The target was a type II toxin-antitoxin system PemK/MazF family toxin from a Deltaproteobacteria bacterium.

Target sequence: MHPAARKTVAEGAASLAPPVLPLKRGALHWVSLDKRRPAVILSPEIRNRLANDVIIVPCSTSARAMTWHVQLQRGEAGLSHACMAKCEQIATVPKSWDDPEELGRLSPGRMREVELAVLSALGILVPGVAP

Starting nanobody, numbered sequentially along the chain: QVQLVESGGGLVQAGGSLRLSCAASGFTFSLNRMRWYRQAPGKEREWVAAINAGGDRTYYADSVKGRFTISRDNAKNTVYLQMNSLKPEDTAVYYCNVDVFSPPAPGERYWGQGTQVTVSA

The predicted pose of the binder on its target:
């Protein structure tokens, strides 16, 4: 449920409208879920541009990595601390106007690990890749 | 403890310039994105600019693009906002912000006390 009714943008002119920034697959952004945390943008850029929401994988803590987790390192993709991309916790979140810029970007290889972890979480087997 | 201390605000005529500074401590400055926000009286706080940890990517609200420049000096733990071609609608309290994610704790959003910028016609 969103907070109380928003004030109109007509006051303060159009220049005060929220910025629109491209949301790139593999970028890290702050998101507000149950808690505020970094998340990996999972959805493709065309969906991100056209839809009012984006599909993400949140980062948090975990005891031990399962095949559906990817351990991200301090300094990686704009992270100030190590954390776990929990690819079983795929979520759709509204685009955030108060945090429109990316923290950083996963390397292609790290993004491939996230993709495989998502498939593992869904029970989708990829030939030639161990579960 | 996280501290953010803004300075450099003041009164300036339209068309003038100001440079804001934000001295930071209590977290690893060089690994964290830094942001500026502003809040005019009776209005919601709005995002103005952001700079990534390395300083090589900058982002701006449309209302300030081409006029404001965000920069950082990681050796001095300081982020700056150079404001040129100031307009009366830039009048606001300007806030420095950092979001810190220190697992297992949730992400926390920190603000400085703010510095007043007043642009007279």
């Amino acid at each position: 449920m969103h907070p109380a009714a928003r004030k109109t943008v007509a006051e303060g002119a159009a220049s005060l409208a929220p910025p629109v920034l491209p949301l790139k697959r593999g970028a890290l952004h702050w998101v507000s879920l149950d808690k505020r945390r970094p998340a990996v943008i999972l959805s493709p850029e065309i969906r991100n541009r056209l839809a009012n929401d984006v599909i993400i994988v949140p980062c948090s803590t975990s005891a031990r990595a399962m095949t559906w987790h990817v351990q991200l390192q301090r300094g990686e993709a704009g992270l100030s601390h190590a954390c776990m991309a929990k690819c079983e916790q795929i979520a759709t979140v509204p685009k955030s106007w108060d945090d429109p810029e990316e923290l950083g970007r996963l390397s292609p290889g790290r993004m491939r690990e996230v993709e495989l972890a998502v498939l593992s979480a869904l029970g989708i087997l990829v030939p030639g890749v161990a579960p | 403890q996280v501290q953010l201390v803004e300075s450099g605000g003041g009164l300036v005529q339209a068309g003038g310039s100001l440079r804001l500074s934000c001295a930071a401590s209590g977290f690893t400055f060089s690994l964290n994105r830094m942001r500026w926000y502003r809040q005019a009286p009776g209005k919601e706080r709005e995002w103005v600019a952001a700079i990534n940890a390395g300083g090589d990517r900058t982002y701006y609200a449309d209302s300030v693009k081409g006029r404001f420049t965000i920069s950082r000096d990681n050796a001095k733990n300081t982020v700056y906002l150079q404001m040129n071609s100031l307009k009366p609608e830039d009048t606001a309290v300007y806030y420095c912000n950092v979001d810190v994610f220190s697992p297992p704790a949730p992400g926390e959003r920190y603000w400085g006390q703010g510095t007043q910028v007043t642009v007279s016609a």

All structures and outcomes here came from computational prediction, and none was confirmed by experiment.

The first step put phenylalanine in place of Ser102 and isoleucine in place of Pro103 in the binder's CDR3, and predicted binding was reduced. Ser102 had grazed target His81, while Pro103 had rested against target Thr61 and His81. The variant could not be placed reliably, so its contacts were unknown. Added bulk or the loss of proline's rigidity may have disturbed the loop.

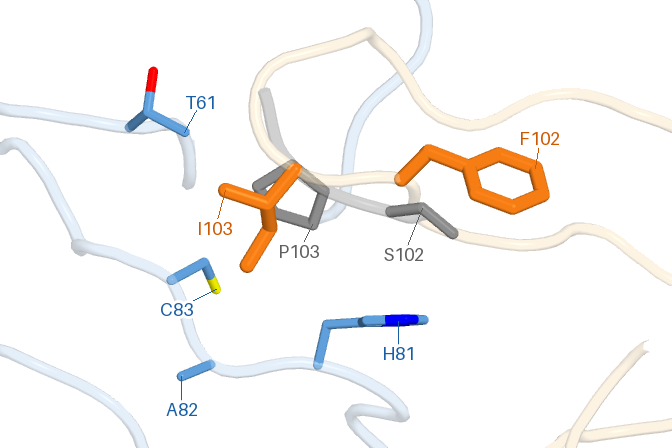
Phe102 and Ile103 are overlaid on the earlier pose near target Thr61 and His81, with old side chains gray, new ones orange and target residues blue. Here and below, any dashes link polar atoms that lie close in one sampled model; the text counts only contacts that most of the models share.

Glutamine in place of Leu31 and glycine in place of Asn32, both in CDR1, were predicted to impair binding. Leu31 had lain against target Arg74 and Ser80, and Asn32 had just reached that serine. No dependable pose emerged, but a more polar side chain beside a flexible glycine might have loosened this patch.

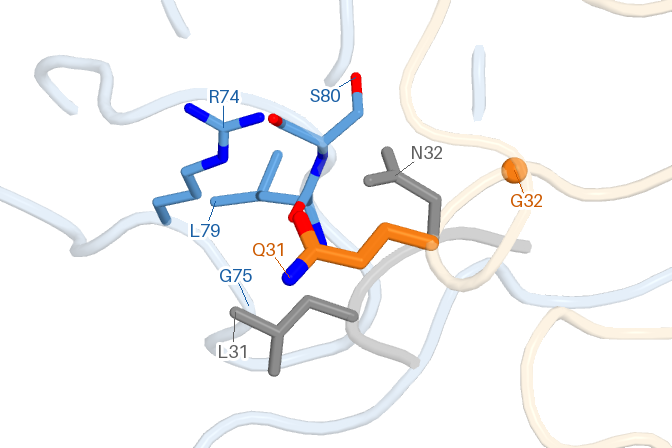
The swaps to Gln31 and Gly32 appear beside target Arg74 and Ser80.

With tyrosine in place of Arg35 in CDR1 and phenylalanine in place of Pro104 in CDR3, predicted binding was reduced. Arg35 had formed salt bridges with target Asp99 and Glu101 and a hydrogen bond to the backbone of target Asp98. Pro104 had only brushed target Thr61. Tyrosine cannot supply a positive charge, a plausible cause, although the new pose was uncertain and neither swap was tested alone.

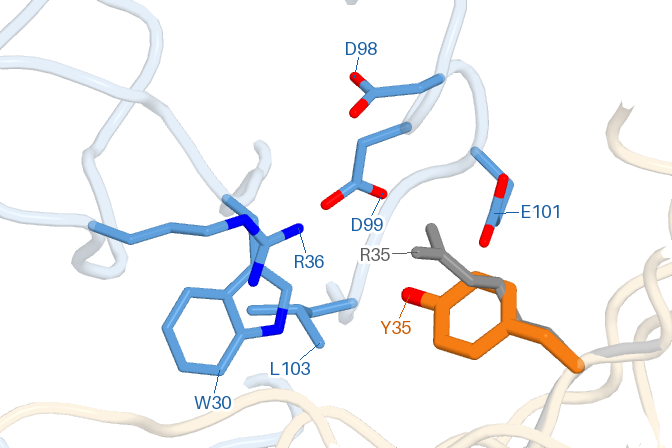
Tyrosine in place of Arg35 is superimposed on the earlier pose near target Asp98, Asp99 and Glu101.

Next came threonine in place of Asp99 and valine in place of Phe101 in the binder's CDR3, which reduced predicted binding. Binder Asp99 had touched target Trp30 and formed a salt bridge with target Arg36. Phe101 had nestled against target Trp30, Pro38 and Cys83. The variant's contacts were unresolved, but threonine lacks the charge, and valine was probably too short to cover that nonpolar surface.

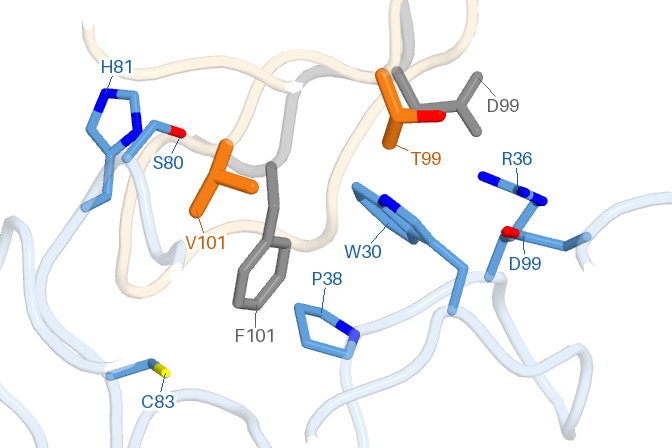
The swaps to Thr99 and Val101 are laid onto the earlier pose by target Trp30, Arg36 and Pro38.

Isoleucine in place of Leu31 in CDR1, with alanine in place of Gly107 in CDR3, was predicted to impair binding. Leu31 had met target Arg74 and Ser80, and Gly107 had shared a backbone-to-backbone hydrogen bond with target Arg36. Isoleucine branches closer to the backbone, and alanine allows fewer backbone angles than glycine. Either could have spoiled the fit, though no trustworthy pose showed how.

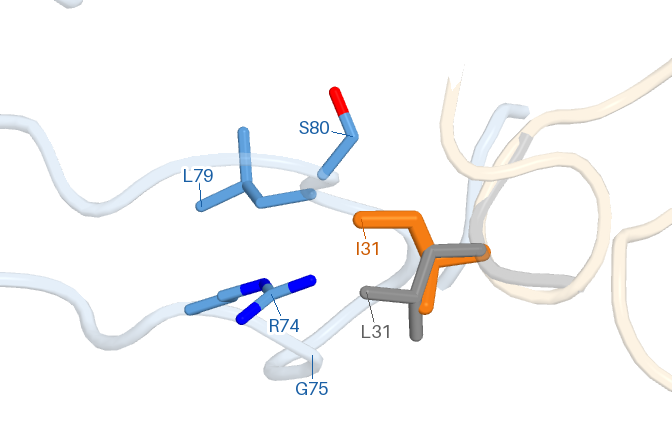
Isoleucine in place of Leu31 is overlaid on the earlier pose beside target Arg74 and Ser80.

Predicted binding was reduced by serine in place of Arg57 in CDR2 and aspartate in place of Arg109 in CDR3. Arg57 had paired with target Glu102 and Arg109 with target Asp98, though each also lay near a target arginine. The new arrangement was unclear. Losing the salt bridges may have outweighed any relief from repulsion.

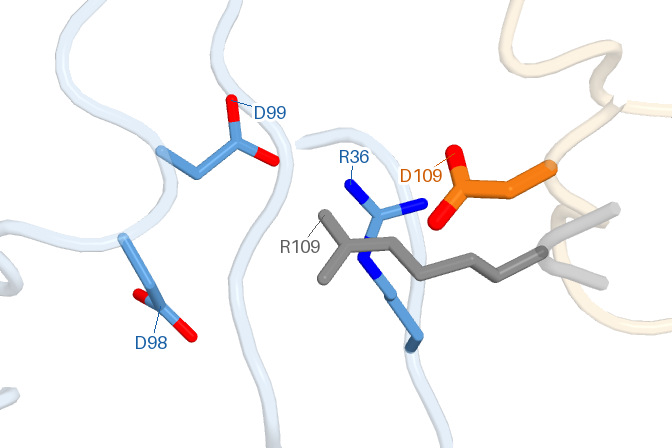
Aspartate in place of Arg109 is shown with target Arg36, Asp98 and Asp99.

Glutamate in place of Arg33 in CDR1 and threonine in place of Gly107 in CDR3 reduced predicted binding. Arg33 had formed salt bridges with target Asp99 and Glu101, so a glutamate there would likely be repelled. Threonine might also have strained the backbone bond to target Arg36. Without a credible pose, both explanations remained inferences.

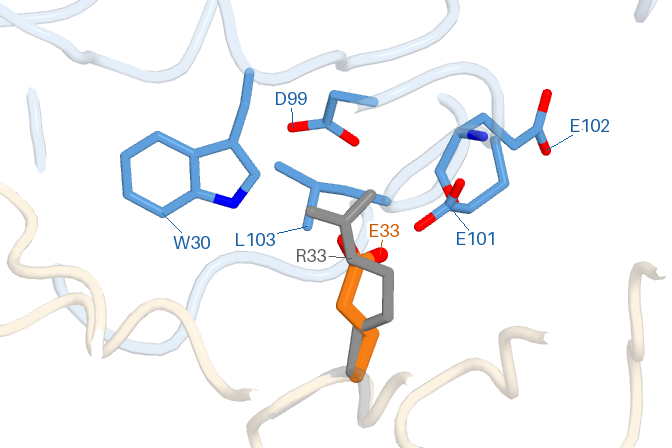
Glutamate in place of Arg33 is set onto the earlier pose near target Asp99 and Glu101.

The next step combined serine in place of Arg57 with glycine in place of Ser102, and it was predicted to impair binding. It removed the CDR2 charge that had paired with target Glu102, along with a CDR3 side chain that skimmed target His81. The variant's position was uncertain, and either lost attraction or a looser loop could have contributed. The starting sequence remained the working design.

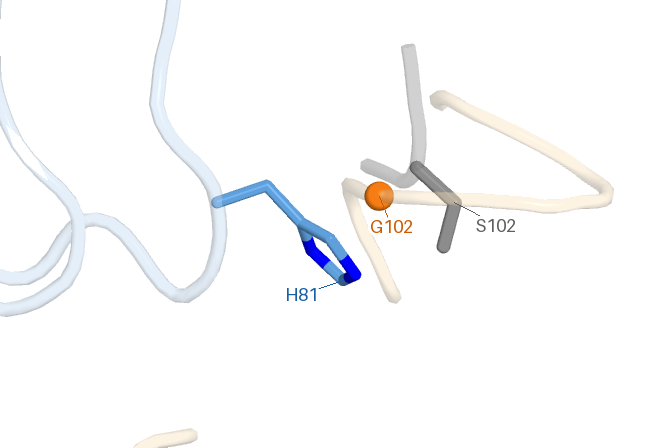
Glycine in place of Ser102 is superimposed on the earlier pose beside target His81.

With glutamine in place of Arg33 and lysine in place of Arg35, both in CDR1, predicted binding was greatly improved. Gln33 gave up the salt bridges but stayed against target Glu101 and Leu103, and its hydrogen bond went to the backbone of target Glu102 instead of Glu101. Binder Lys35 kept the salt bridges to target Asp99 and Glu101 and leaned on the latter, while losing the bond to the backbone of target Asp98.

Elsewhere, binder Phe101 gained contact with target Cys59 and Ser60 but lost its backbone hydrogen bond to target His81. Perhaps one positive charge suited this acidic patch better than two crowded arginines, although the swaps were not separated here. Both entered the working design.

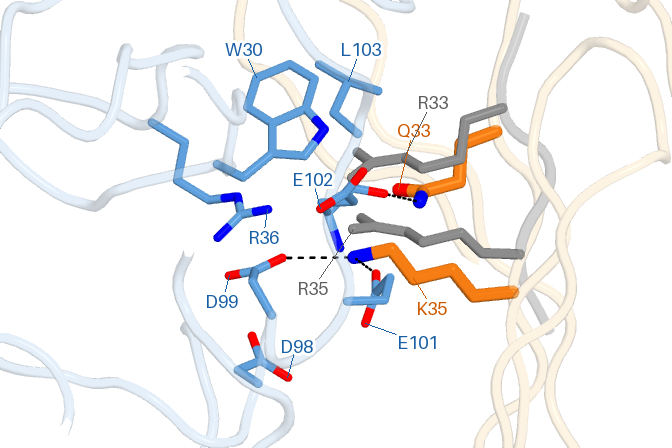
The swaps to Gln33 and Lys35 appear with target Asp99, Glu101, Glu102 and Leu103.

Glutamate in place of both Asn32 in CDR1 and Phe101 in CDR3 sharply reduced predicted binding. Asn32 had scarcely met target Ser80, whereas Phe101 had filled a pocket that included target Trp30, Pro38, Leu79 and Cys83. No reliable pose was found, but exchanging an aromatic ring for a charge in such nonpolar surroundings was probably costly.

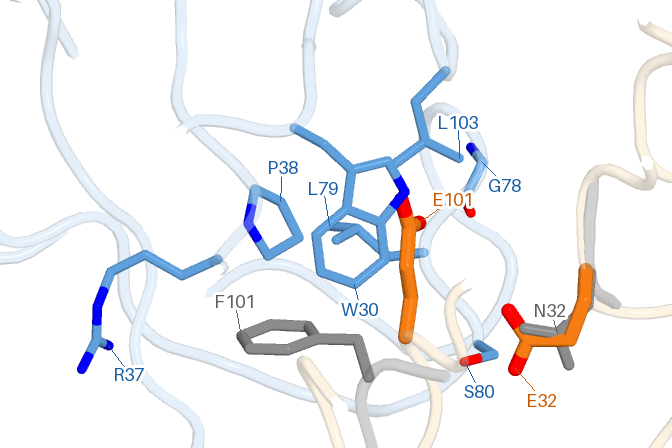
The binder's new Glu32 and Glu101 are overlaid on the earlier pose near target Trp30, Pro38 and Ser80.

Glutamine in place of both Asn32 in CDR1 and Tyr110 in CDR3 was predicted to impair binding severely. Asn32 had only grazed target Ser80, Tyr110 had no lasting contact with the target, and the variant could not be positioned with confidence. The contacts did not explain this loss.

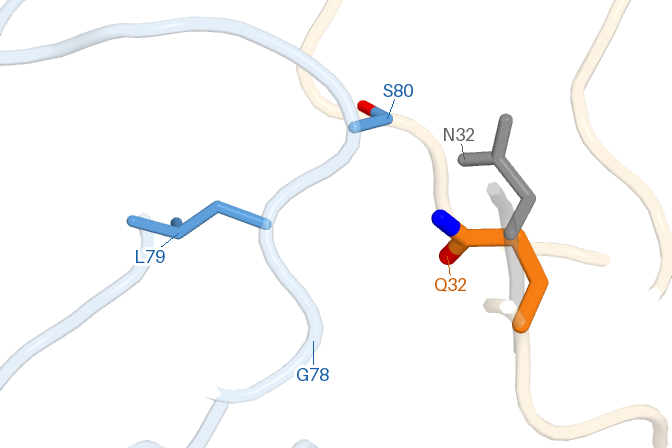
Glutamine in place of Asn32 is shown beside target Gly78, Leu79 and Ser80.

When CDR1 received aspartate in place of Thr28 and histidine in place of Lys35, predicted binding was greatly reduced. Thr28 had lightly touched target Arg74, while binder Lys35 had paired with target Asp99 and Glu101. The new contacts were unresolved. Histidine is shorter than lysine and mostly uncharged at neutral pH, so it may have failed to sustain those salt bridges.

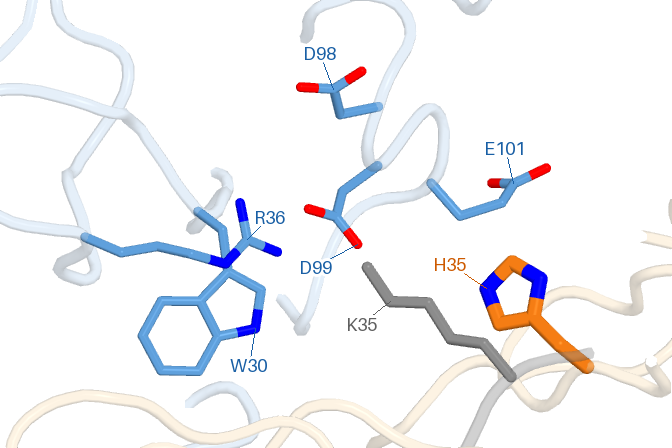
Histidine in place of binder Lys35 appears with target Arg36, Asp99 and Glu101.

Phenylalanine in place of Asp99 and glutamine in place of Pro103, in the binder's CDR3, strongly reduced predicted binding. The aspartate had lain against target Trp30 and balanced target Arg36, and the proline had rested on target His81. No convincing pose resulted. A bulky neutral ring could have left that arginine without its partner, while glutamine could have relaxed the loop.

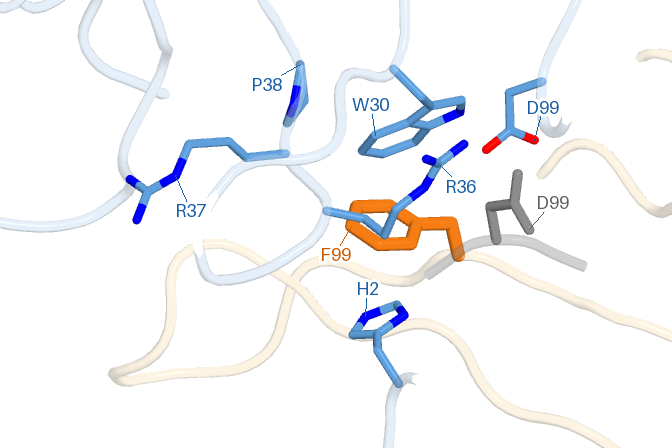
Phenylalanine in place of binder Asp99 is drawn near target Trp30, Arg36 and Pro38.

Another CDR3 step, proline in place of Ser102 and leucine in place of Tyr110, was predicted to impair binding greatly. In the working design Ser102 sat against target His81, while Tyr110 made no consistent contact. The variant's placement was doubtful. Proline may have bent the loop unfavorably, or the tyrosine may have supported the nanobody's own structure.

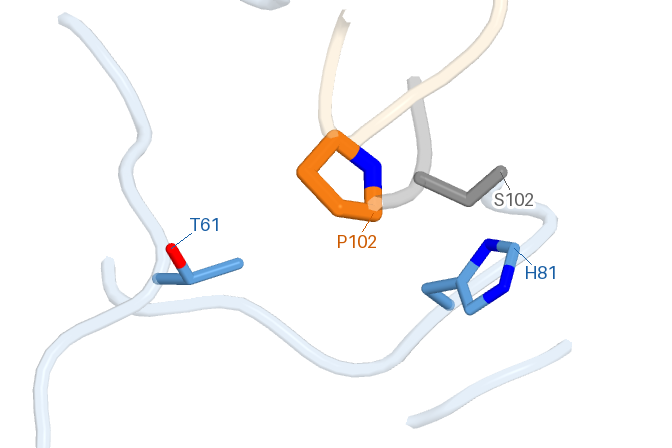
Proline in place of Ser102 is shown with target Thr61 and His81.

With leucine in place of Ser102 and asparagine in place of Pro106, predicted binding was much reduced. Ser102 had adjoined target His81, and Pro106 had skirted target Lys35, Arg36 and Thr61. No firm pose was available, but crowding at position 102 or added flexibility at 106 might have altered the shape of CDR3.

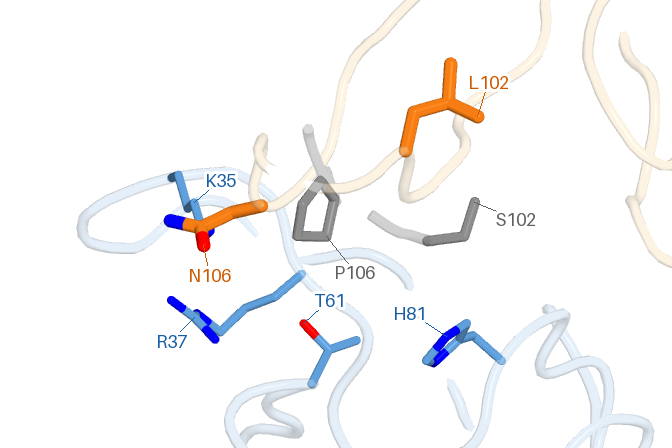
The swaps to Leu102 and Asn106 are laid onto the earlier pose near target Lys35, Thr61 and His81.

Arginine in place of Lys35 in CDR1, together with serine in place of Ala105 in CDR3, was predicted to improve binding. The restored arginine kept the salt bridges to target Asp99 and Glu101 and now pressed against both residues. Ala105 had made no steady contact, whereas Ser105 hydrogen-bonded through its backbone to target Thr61.

The pose also shifted. Binder Gln33 traded its bond to the backbone of target Glu102 for one to target Glu101, and framework Tyr37 gained a hydrogen bond to target Asp99. The benefit may have come from this wider adjustment, and neither swap could be credited alone. Both joined Gln33 in the working design.

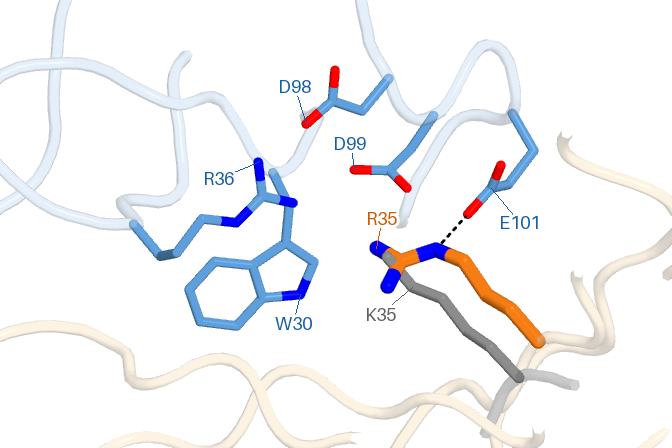
Arginine in place of binder Lys35 appears among target Arg36, Asp99 and Glu101.

Leucine in place of Phe101 and glycine in place of Pro103, both in CDR3, greatly reduced predicted binding. Leucine still reached target Trp30, Pro38, Thr61 and His81 but lost the ring's contacts with target Leu79, Ser80 and Cys83. Glycine gave up proline's packing against target His81. New backbone hydrogen bonds linked Leu101 to target His81 and Gly103 to target Thr61, while binder Pro104 lost its bond to that threonine and Leu31 left target Arg74. The new bonds apparently could not offset a less filled pocket and a more flexible loop.

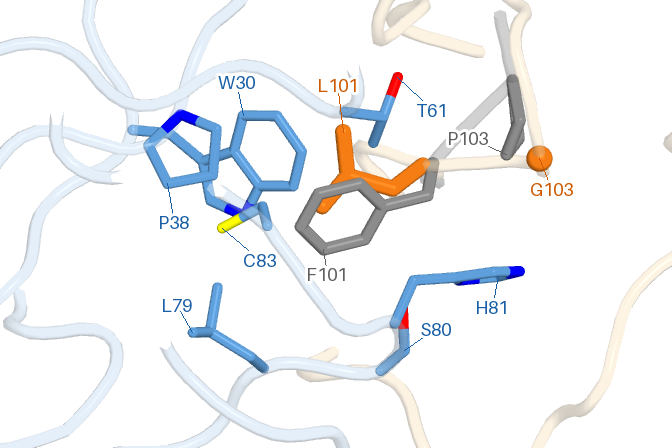
The swaps to Leu101 and Gly103 are shown with target Trp30, Thr61, Leu79, His81 and Cys83.

The best design overall carried glutamine in place of Arg33 and serine in place of Ala105, with position 35 back to its original arginine. Its predicted binding was greatly improved over the start, and its modelled interface was moderately confident.

Final sequence: QVQLVESGGGLVQAGGSLRLSCAASGFTFSLNQMRWYRQAPGKEREWVAAINAGGDRTYYADSVKGRFTISRDNAKNTVYLQMNSLKPEDTAVYYCNVDVFSPPSPGERYWGQGTQVTVSA

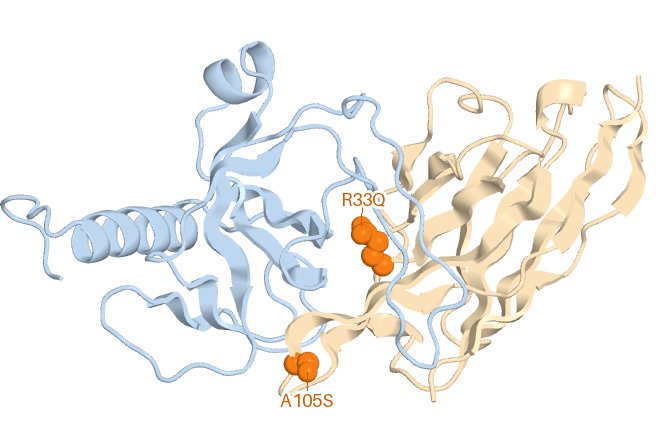
The whole final complex shows the target in pale blue and the binder in pale orange, with the changed Gln33 and Ser105 side chains as orange spheres.

The predictions favored a binder that engaged two neighboring surfaces. At the pocket around target Trp30, Pro38, Leu79 and Cys83, they favored a large aromatic side chain, Phe101, with binder Asp99 nearby to pair with target Arg36. At the acidic stretch of target Asp98, Asp99 and Glu101, they favored positive side chains at binder positions 35 and 109 and a neutral, polar glutamine at 33, supported by framework Tyr37 and Trp47. The preferred designs also kept Leu31 and a CDR3 rich in prolines and small residues, whose backbone in the best design bonded to target Thr61 and Arg36.

The changes to avoid, each seen only alongside another swap, were shrinking or charging binder position 101, neutralizing 35 or 99, making 33 or 109 acidic, and replacing Ser102, Gly107 or the CDR3 prolines. Variants that altered Asn32, Arg57 or Tyr110 also had reduced predicted binding, so few visible contacts did not mean that a position was free to change.